# Designing an antibody Fv against an Actinomycetes aminotransferase-fold enzyme

The target is an aminotransferase class III-fold pyridoxal phosphate-dependent enzyme from an Actinomycetes bacterium.

Target sequence, possibly a single domain: MANLKLMDANDTVGNAAHLGDVLGQRLAPLESHQGVVEVRRLGTMTGIEVSPVDGLERTGFEICQIMKNNGVLTRPLGDVVVLMPPLAMNDTDLNTVVDVCISAIDQVTG

Starting Fv, with VH and VL each numbered sequentially: VH: QVQLQQSDAELVKPGASVKISCKASGYTLRRSIMHWAKQKPEQGLEWIGYINPNNGDTKYNEKFKGKATLTADKSSSTAYMQLNSLTSEDSAVYFCKRNPIDHWGQGTTLTVSS VL: DIQMTQSPASLSVSVGETVTITCRASENIGINLAWYQQKQGKSPQLLVYAANNLLDGVPSRFSGSGSGTQYSLKINSLQSEDFGSYYCQHKRNNLATFGGGTRLEIK

Predicted complex (target, then binder):
Amino acid sequence: MANLKLMDANDTVGNAAHLGDVLGQRLAPLESHQGVVEVRRLGTMTGIEVSPVDGLERTGFEICQIMKNNGVLTRPLGDVVVLMPPLAMNDTDLNTVVDVCISAIDQVTG
Amino acid sequence: QVQLQQSDAELVKPGASVKISCKASGYTLRRSIMHWAKQKPEQGLEWIGYINPNNGDTKYNEKFKGKATLTADKSSSTAYMQLNSLTSEDSAVYFCKRNPIDHWGQGTTLTVSS
Amino acid sequence: DIQMTQSPASLSVSVGETVTITCRASENIGINLAWYQQKQGKSPQLLVYAANNLLDGVPSRFSGSGSGTQYSLKINSLQSEDFGSYYCQHKRNNLATFGGGTRLEIK
Repeated sequence: MANLKLMDANDTVGNAAHLGDVLGQRLAPLESHQGVVEVRRLGTMTGIEVSPVDGLERTGFEICQIMKNNGVLTRPLGDVVVLMPPLAMNDTDLNTVVDVCISAIDQVTG
Repeated sequence: QVQLQQSDAELVKPGASVKISCKASGYTLRRSIMHWAKQKPEQGLEWIGYINPNNGDTKYNEKFKGKATLTADKSSSTAYMQLNSLTSEDSAVYFCKRNPIDHWGQGTTLTVSS
Repeated sequence: DIQMTQSPASLSVSVGETVTITCRASENIGINLAWYQQKQGKSPQLLVYAANNLLDGVPSRFSGSGSGTQYSLKINSLQSEDFGSYYCQHKRNNLATFGGGTRLEIK
């Protein structure tokens, strides 16, 4: 009971931990995605390594361009898509970021 | 530039099996999943399934489970689709394709006729 | 299963006209939608992916739009080479569903 109340009562610490939980749950299916090599996460900072797509010199760059065109700015590191949501982000915006990211990966690798 | 070359048209009898090939050039098959689609005359496109040539994983449209079997040979950069228990409903053009931004194979026409 | 309803089934139009083809998904599919052109006897060719991203080399008179459950492909100032069939495709998690297609005939 106390841990759940602390998560609800602490605006700043609870929100950061909550975002981490949401990211963990929402990104878990990527661990078995055919176009994903690995998902690494530390808190809210997330790296998604994608399988290189033949004919694309920078697969991560292409994914991030699709994300940008759909309102989500992030940067690739080669074939790694990096997510660093602000710690104060609400659930709606975080879910949008994750939805756009997963969809962009599907559209490029899939 | 990547090309997908499919095997020639097939004319087969009902009840037979056929194996359609899709050979990749300009890249290794191991790096991309391969999708297959069916198109009957005057009908639209149907997705059949995919194979991941790196680990052999497959996924099928429920309609094609038991009808189609997808395999791959990494050493020859070739993906295969076997169709079993053929009927006239299987007469169609079959396409292979990599991910959505890549080119499709040229298609393989299958005719099932008595 | 996600169903894609594409309309119209066919159109006859003149060169220079603007055409809009629509797809409706049975549930929210976000940006998981592509548009293909298929000329008779040829393989399908990708025009638009991720709902609104035009593939390099596709003429700028083509554009995709929409989100949620409704999507459109627009062709401005139609050219004679644009005739053929058009398909939308939902693709999510490596699973795919095609729309029924639209045959575009040039008058």

All structures and binding outcomes here are computed predictions, and none has been measured.

## VH P100W and VL N32L

VH Pro100 rests against target Gly110, while VL Asn32 hydrogen-bonds to target Ser103 and Gln107. Is P100W with N32L a gain or a loss for binding?

A large predicted loss. The variant cannot be placed reliably on the target. Added bulk or lost hydrogen bonds could be responsible. The starting Fv remains the reference, the best design so far, on which the next is built.

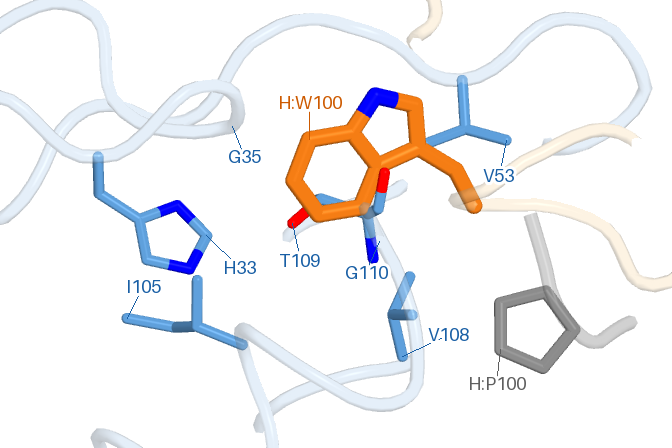
VH P100W laid onto the earlier pose near target Val108, Thr109 and Gly110, with the old side chain gray, the new one orange and target residues blue. Here and below, any dashes link polar atoms that lie close in one sampled model; the discussion ignores those that don't recur across predictions.

## VH L29S

VH Leu29, in CDR-H1, has no consistent contact with the target. Does L29S help, hurt or do nothing?

It is predicted to help greatly, and becomes the reference. The Ser29 backbone hydrogen-bonds to target Asp54, as do the backbone and side chain of VH Thr28, although VH His35 loses its bond to target Gly110. The smaller residue may let the loop settle against the aspartate.

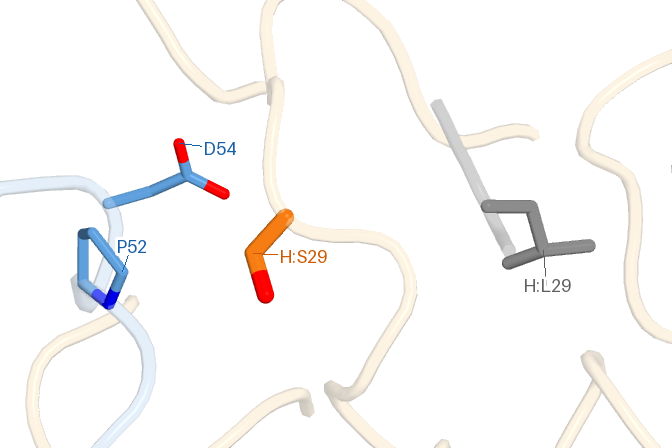
VH L29S near target Pro52 and Asp54, with the old binder laid onto the new pose.

## VL R92Y and N93M

In CDR-L3, Arg92 grazes target Asp106, and the Asn93 backbone hydrogen-bonds to it. How is binding affected by R92Y with N93M?

Positively, in the prediction, and both are carried forward. Tyr92 lies against target Ile102, while Met93 meets target His33 and keeps the backbone bond. VL Lys91 gains a salt bridge to target Asp106. Covering nonpolar surface probably helps, though neither mutation can be credited alone.

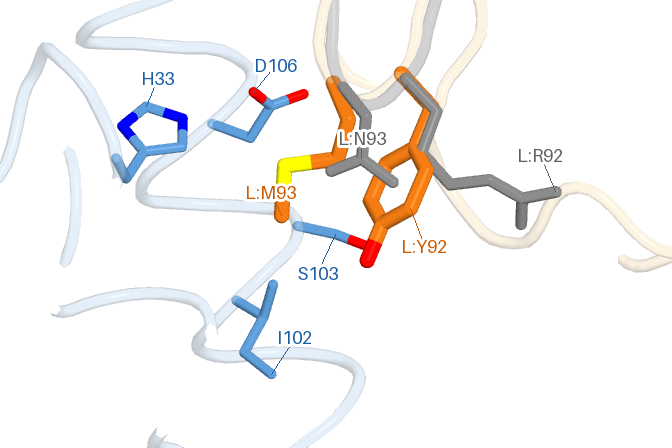
VL R92Y and N93M with target His33, Ile102, Ser103 and Asp106.

## VH H103K and VL Y92I

VH His103 only brushes target Asp54, and VL Tyr92 covers target Ile102. If the reference acquired H103K and Y92I, which way would binding move?

Sharply downward, by prediction, so both are dropped. Lys103 finds no stable partner, and Ile92 touches target Asp106 instead of Ile102. Losing the aromatic ring may matter, but the lysine could also contribute.

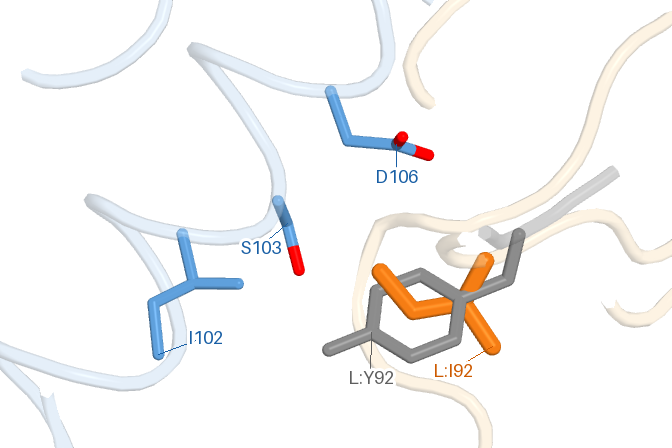
VL Y92I with target Ile102, Ser103 and Asp106.

## VL Y49T

VL Tyr49, a framework residue, leans on target Ile66. Does Y49T enhance affinity over the reference?

No, predicted affinity is comparable, and the reference stays. Thr49 just reaches target Gln107, and VH Ile101 loses contact with target Leu56. The ring at position 49 seems dispensable.

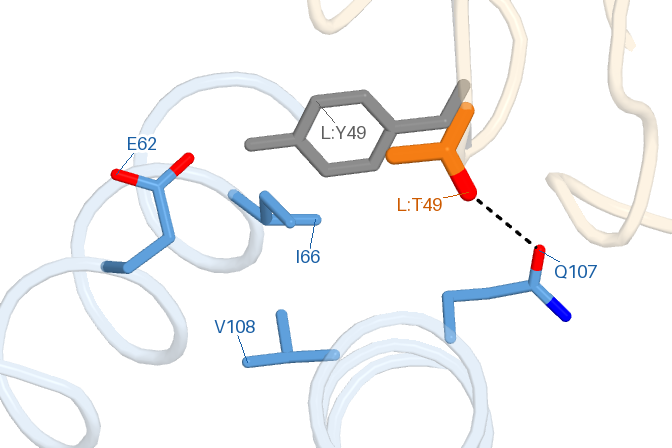
VL Y49T with target Glu62, Ile66, Gln107 and Val108.

## VL N53G

VL Asn53, in CDR-L2, touches target Ile66 and hydrogen-bonds to target Asn69. Would you call N53G a gain or a loss?

A large computed loss, so Asn53 stays. Gly53 makes no lasting contact, and VH Pro100 leaves target Val53, Val108 and Thr109, despite new VH contacts elsewhere. Glycine removes the side chain and may also loosen the loop.

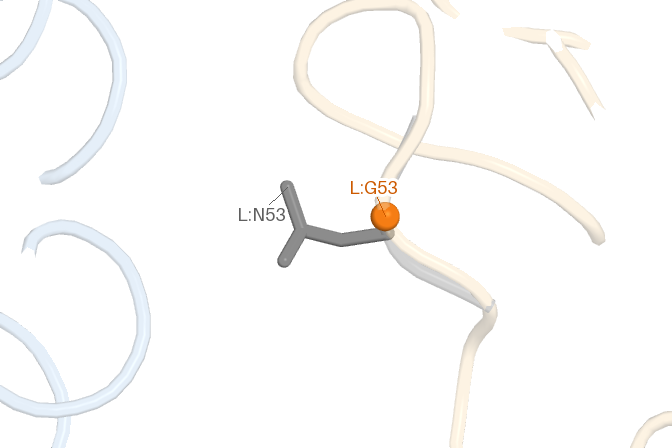
VL N53G, with the old binder laid onto the new pose and no target residue near enough to draw.

## VH P100L and VL N32W

VH Pro100 sits against target Val53, Val108 and Thr109, while VL Asn32 bonds to target Ser103 and Gln107. How would you rate P100L with N32W: helpful, harmful or neutral?

Very harmful, the prediction says, and neither is kept. No dependable binding arrangement emerges. Tryptophan may be too large for the asparagine's polar site, but this pair cannot separate the two effects.

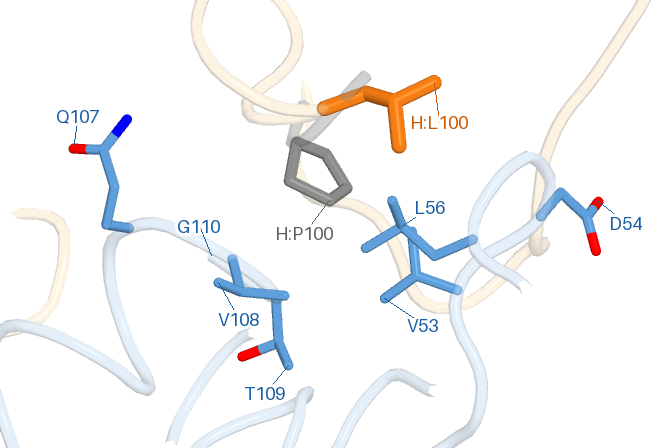
VH P100L with target Val53, Gln107, Val108, Thr109 and Gly110.

## VH I33S and VL N32S

VH Ile33 holds target Gln34 through packing and a backbone hydrogen bond, and VL Asn32 bridges target Ser103 and Gln107. How does binding respond to I33S with N32S?

Negatively, as modelled, so the reference stands. Ser33 still hydrogen-bonds to Gln34 but loses the packing, and Ser32 scarcely reaches either partner. Serine may simply be too short at one or both sites.

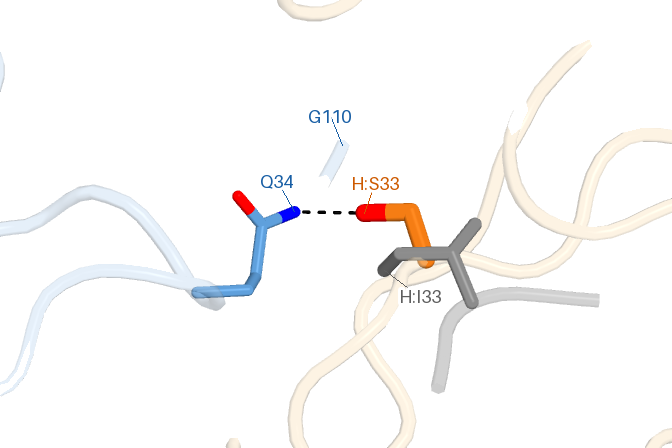
VH I33S with target Gln34 and Gly110.

## VH R31L

VH Arg31 lies along target Gln34 and hydrogen-bonds to the backbone of target Val36. Suppose the reference took on R31L: where would binding go?

Down, according to the prediction, so Arg31 stays. Leu31 merely skims target Asp54, and VL Lys91 loses its salt bridge. Leucine lacks arginine's reach and side-chain hydrogen-bond donors, which likely explains the decline.

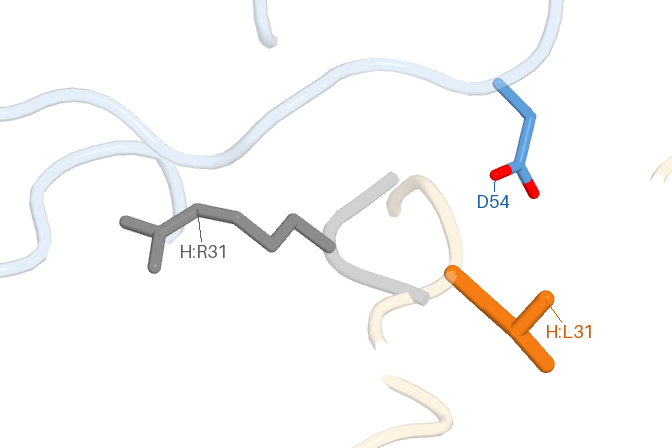
VH R31L near target Asp54, with the old binder laid onto the new pose.

## VL N32Y and A50W

VL Asn32 bonds to target Ser103 and Gln107, and VL Ala50 fits against target Ile66 and Gln107. Does N32Y with A50W show enhanced affinity?

No, computed affinity is greatly diminished, and the pair is discarded. Tyr32 hydrogen-bonds to target Asp99, and Trp50 spreads across target Ile66, Asn70, Val100, Ser103 and Ala104. But the Fv shifts, and CDR-H3 loses target Thr109 and Leu56. The large rings may win local contacts by displacing the rest of the binder.

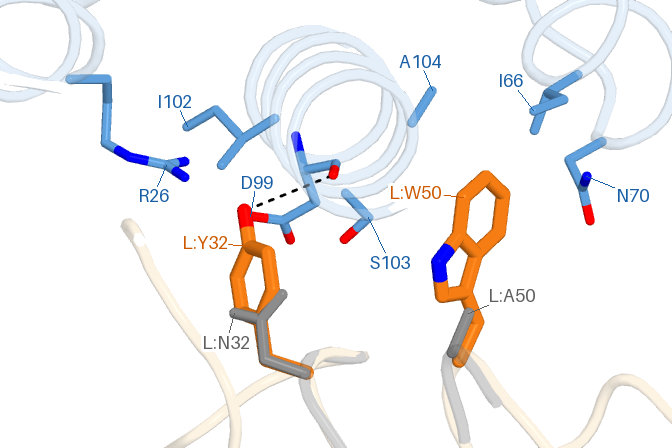
VL N32Y and A50W near target Ile66, Asn70, Asp99 and Ser103, with the old binder laid onto the new pose.

## VL M93R

VL Met93 touches target His33, and its backbone bonds to target Asp106. Is M93R a gain or a loss?

A heavy predicted loss, so Met93 remains. With no reliable pose, there are no contacts to explain it. One possibility is that a charged group fits poorly where methionine lay against the histidine.

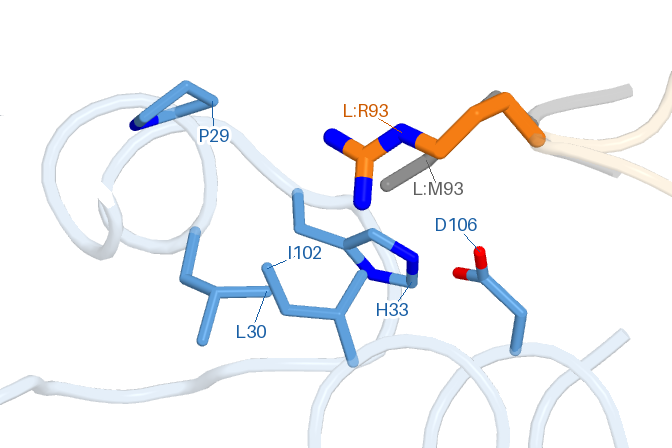
VL M93R with target Pro29, Leu30, His33, Ile102 and Asp106.

## VL Y49R and K91R

VL Tyr49 contacts target Ile66, while VL Lys91 makes a salt bridge to target Asp106 and a backbone bond to target Gln107. Does Y49R with K91R help, hurt or come out neutral?

It comes out neutral in the prediction, and is not adopted. Arg49 pairs with target Glu62 and touches target Val108. Arg91 trades its salt bridge for more hydrogen bonding to Gln107, and VH Ile101 leaves target Leu56. Gains and losses may cancel.

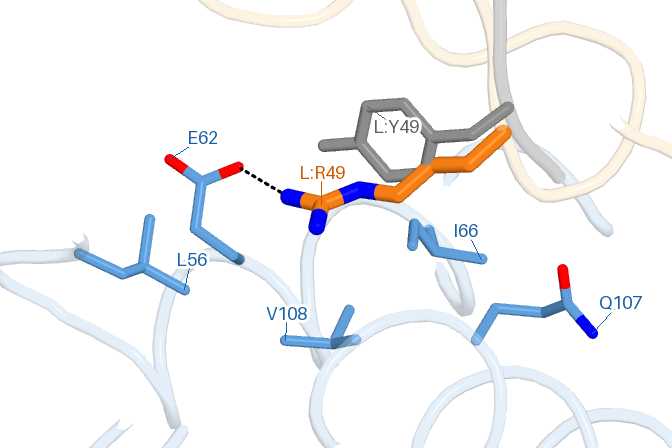
VL Y49R with target Glu62, Ile66, Gln107 and Val108.

## VL I31Y

VL Ile31, in CDR-L1, nestles against target Asn70 and Ser103. Does I31Y improve on the reference's affinity?

No, modelled affinity falls steeply, so Ile31 stays. Tyr31 adds contact with target Val100 and a backbone bond to Ser103, but the binder moves, and CDR-H3 loses target Leu56, Val108 and Thr109. Again, bulk against this helix appears to unseat the Fv.

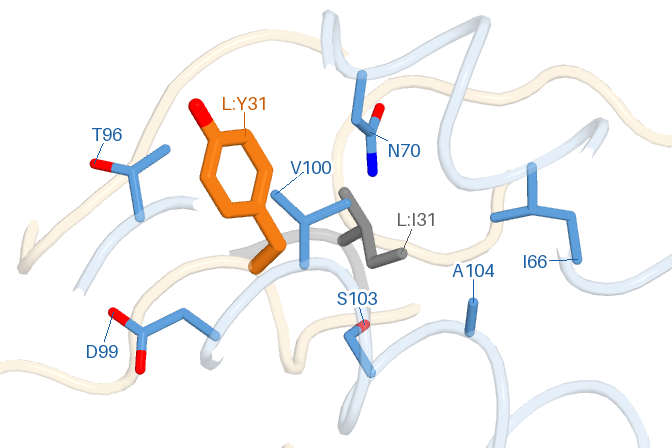
VL I31Y with target Asn70, Val100 and Ser103.

## VH I33F and P100L

VH Ile33 contacts target Gln34, and VH Pro100 meets target Val53, Val108 and Thr109. If the reference gained I33F and P100L, which way would binding move?

Upward, by prediction, making this the new reference. Phe33 rests on Gln34, while Leu100 touches target Gln107 and bonds backbone to backbone with target Gly110. VH Arg31 and Asn99 add bonds to the target backbone, though VL Asn32 loses its bond to Gln107.

Unlike proline, leucine has a backbone NH to donate, which may help, but Phe33 could share the credit. Leucine's acceptance here also suggests that VL N32W drove the earlier loss with P100L.

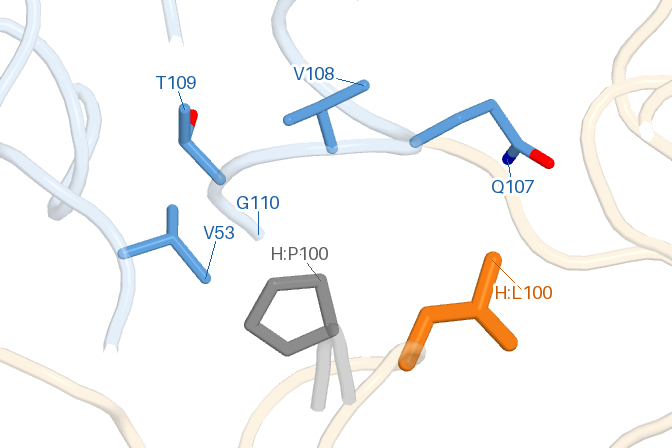
VH P100L with target Val53, Gln107, Val108, Thr109 and Gly110.

## VH R31L and VL Y92K

VH Arg31 now bonds to the backbone of target His33, Gln34 and Val36, and VL Tyr92 covers target Ile102. What does R31L with Y92K do to binding?

It is predicted to weaken it severely, and neither is kept. Leu31 has no consistent partner, and Lys92 only grazes target Asp106. R31L was already unfavorable alone, and uncovering Ile102 probably adds to the cost.

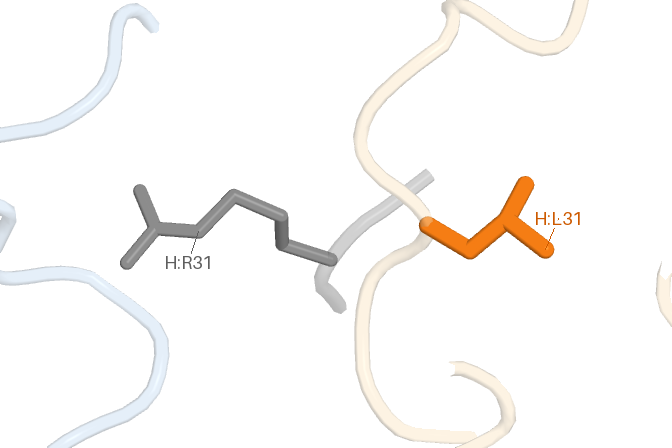
VH R31L, with the old binder laid onto the new pose and no target residue within drawing range.

## VL Y92S

VL Tyr92 still lies on target Ile102. Were the reference to take Y92S alone, where would binding head?

Downward, as computed, so tyrosine stays. Ser92 makes only glancing contact with target Asp106, and VL Met93 loses its backbone bond there. This single mutation supports the idea that the ring's cover of Ile102 is useful.

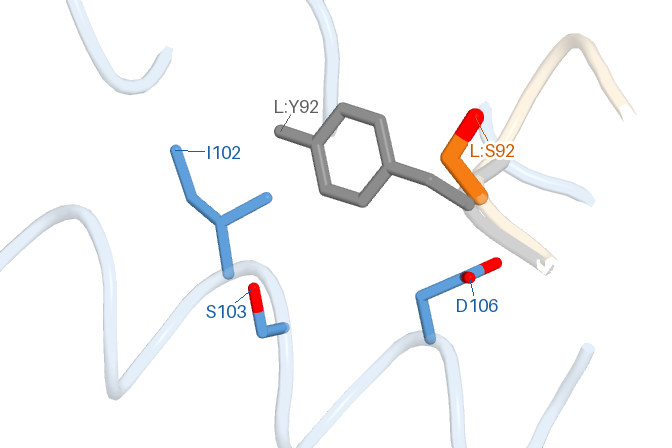
VL Y92S with target Ile102, Ser103 and Asp106.

## VH Y27G

VH Tyr27, in CDR-H1, only brushes target Asp54. Does Y27G enhance affinity?

No, expected affinity is comparable, and the reference is unchanged. Gly27 is similarly marginal, while VH Arg98 gains a salt bridge to Asp54. This tyrosine seems to contribute little.

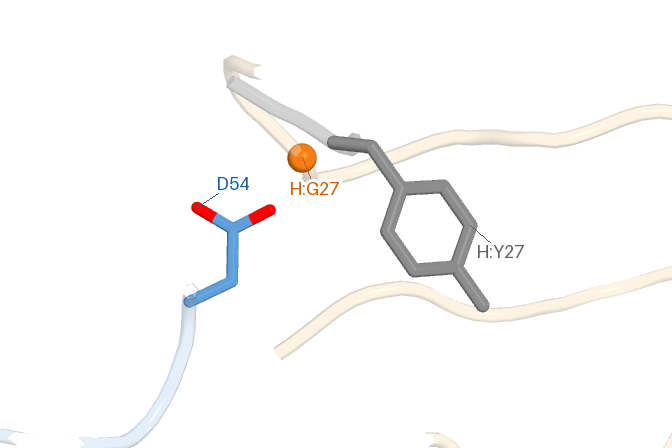
VH Y27G with target Asp54.

## What this target wants from a binder

The best design carries VH L29S, I33F and P100L with VL R92Y and N93M. Its interface is confidently modelled, and it is predicted to bind far better than the start.

Final sequences: VH: QVQLQQSDAELVKPGASVKISCKASGYTSRRSFMHWAKQKPEQGLEWIGYINPNNGDTKYNEKFKGKATLTADKSSSTAYMQLNSLTSEDSAVYFCKRNLIDHWGQGTTLTVSS VL: DIQMTQSPASLSVSVGETVTITCRASENIGINLAWYQQKQGKSPQLLVYAANNLLDGVPSRFSGSGSGTQYSLKINSLQSEDFGSYYCQHKYMNLATFGGGTRLEIK

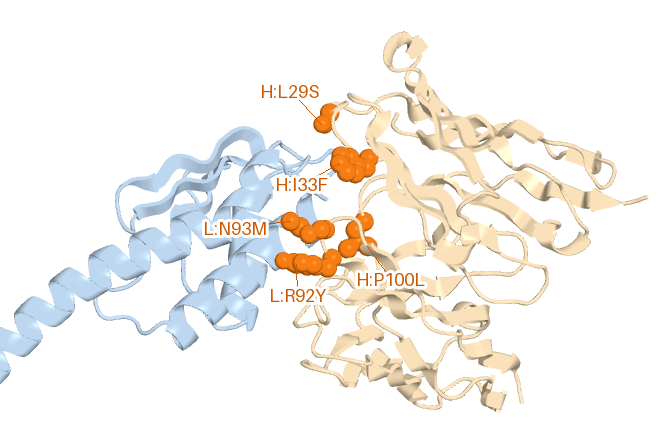
The final complex, with the target pale blue, the binder pale orange and side chains that differ from the start as orange spheres.

On the target's loops, the predictions favor hydrogen bonds involving backbone. A small serine at VH 29 appears to bring VH Thr28 onto target Asp54, and a long donor, VH Arg31, reaches the backbone of target His33, Gln34 and Val36. Hydrophobic VH Phe33 and Leu100 are favored as a pair, engaging target Gln34, Gln107 and Gly110.

In CDR-L3, they favor aromatic Tyr92 over target Ile102 and uncharged Met93 against target His33, with Lys91 alongside pairing with target Asp106. Elsewhere on the helices, modest side chains fare best: VL Ile31 and Asn32 at target Ser103, and VL Ala50 and Asn53 at target Ile66. The evidence for Asn32 and Ala50 comes only from paired mutations. VH 27 and VL 49 appear tolerant.

The predictions argue against large aromatics around VL 31, 32 and 50, arginine at VL 93, and shortening VH Arg31, VL Asn53 or VL Tyr92. New local contacts seem worth having only when the rest of the Fv stays seated.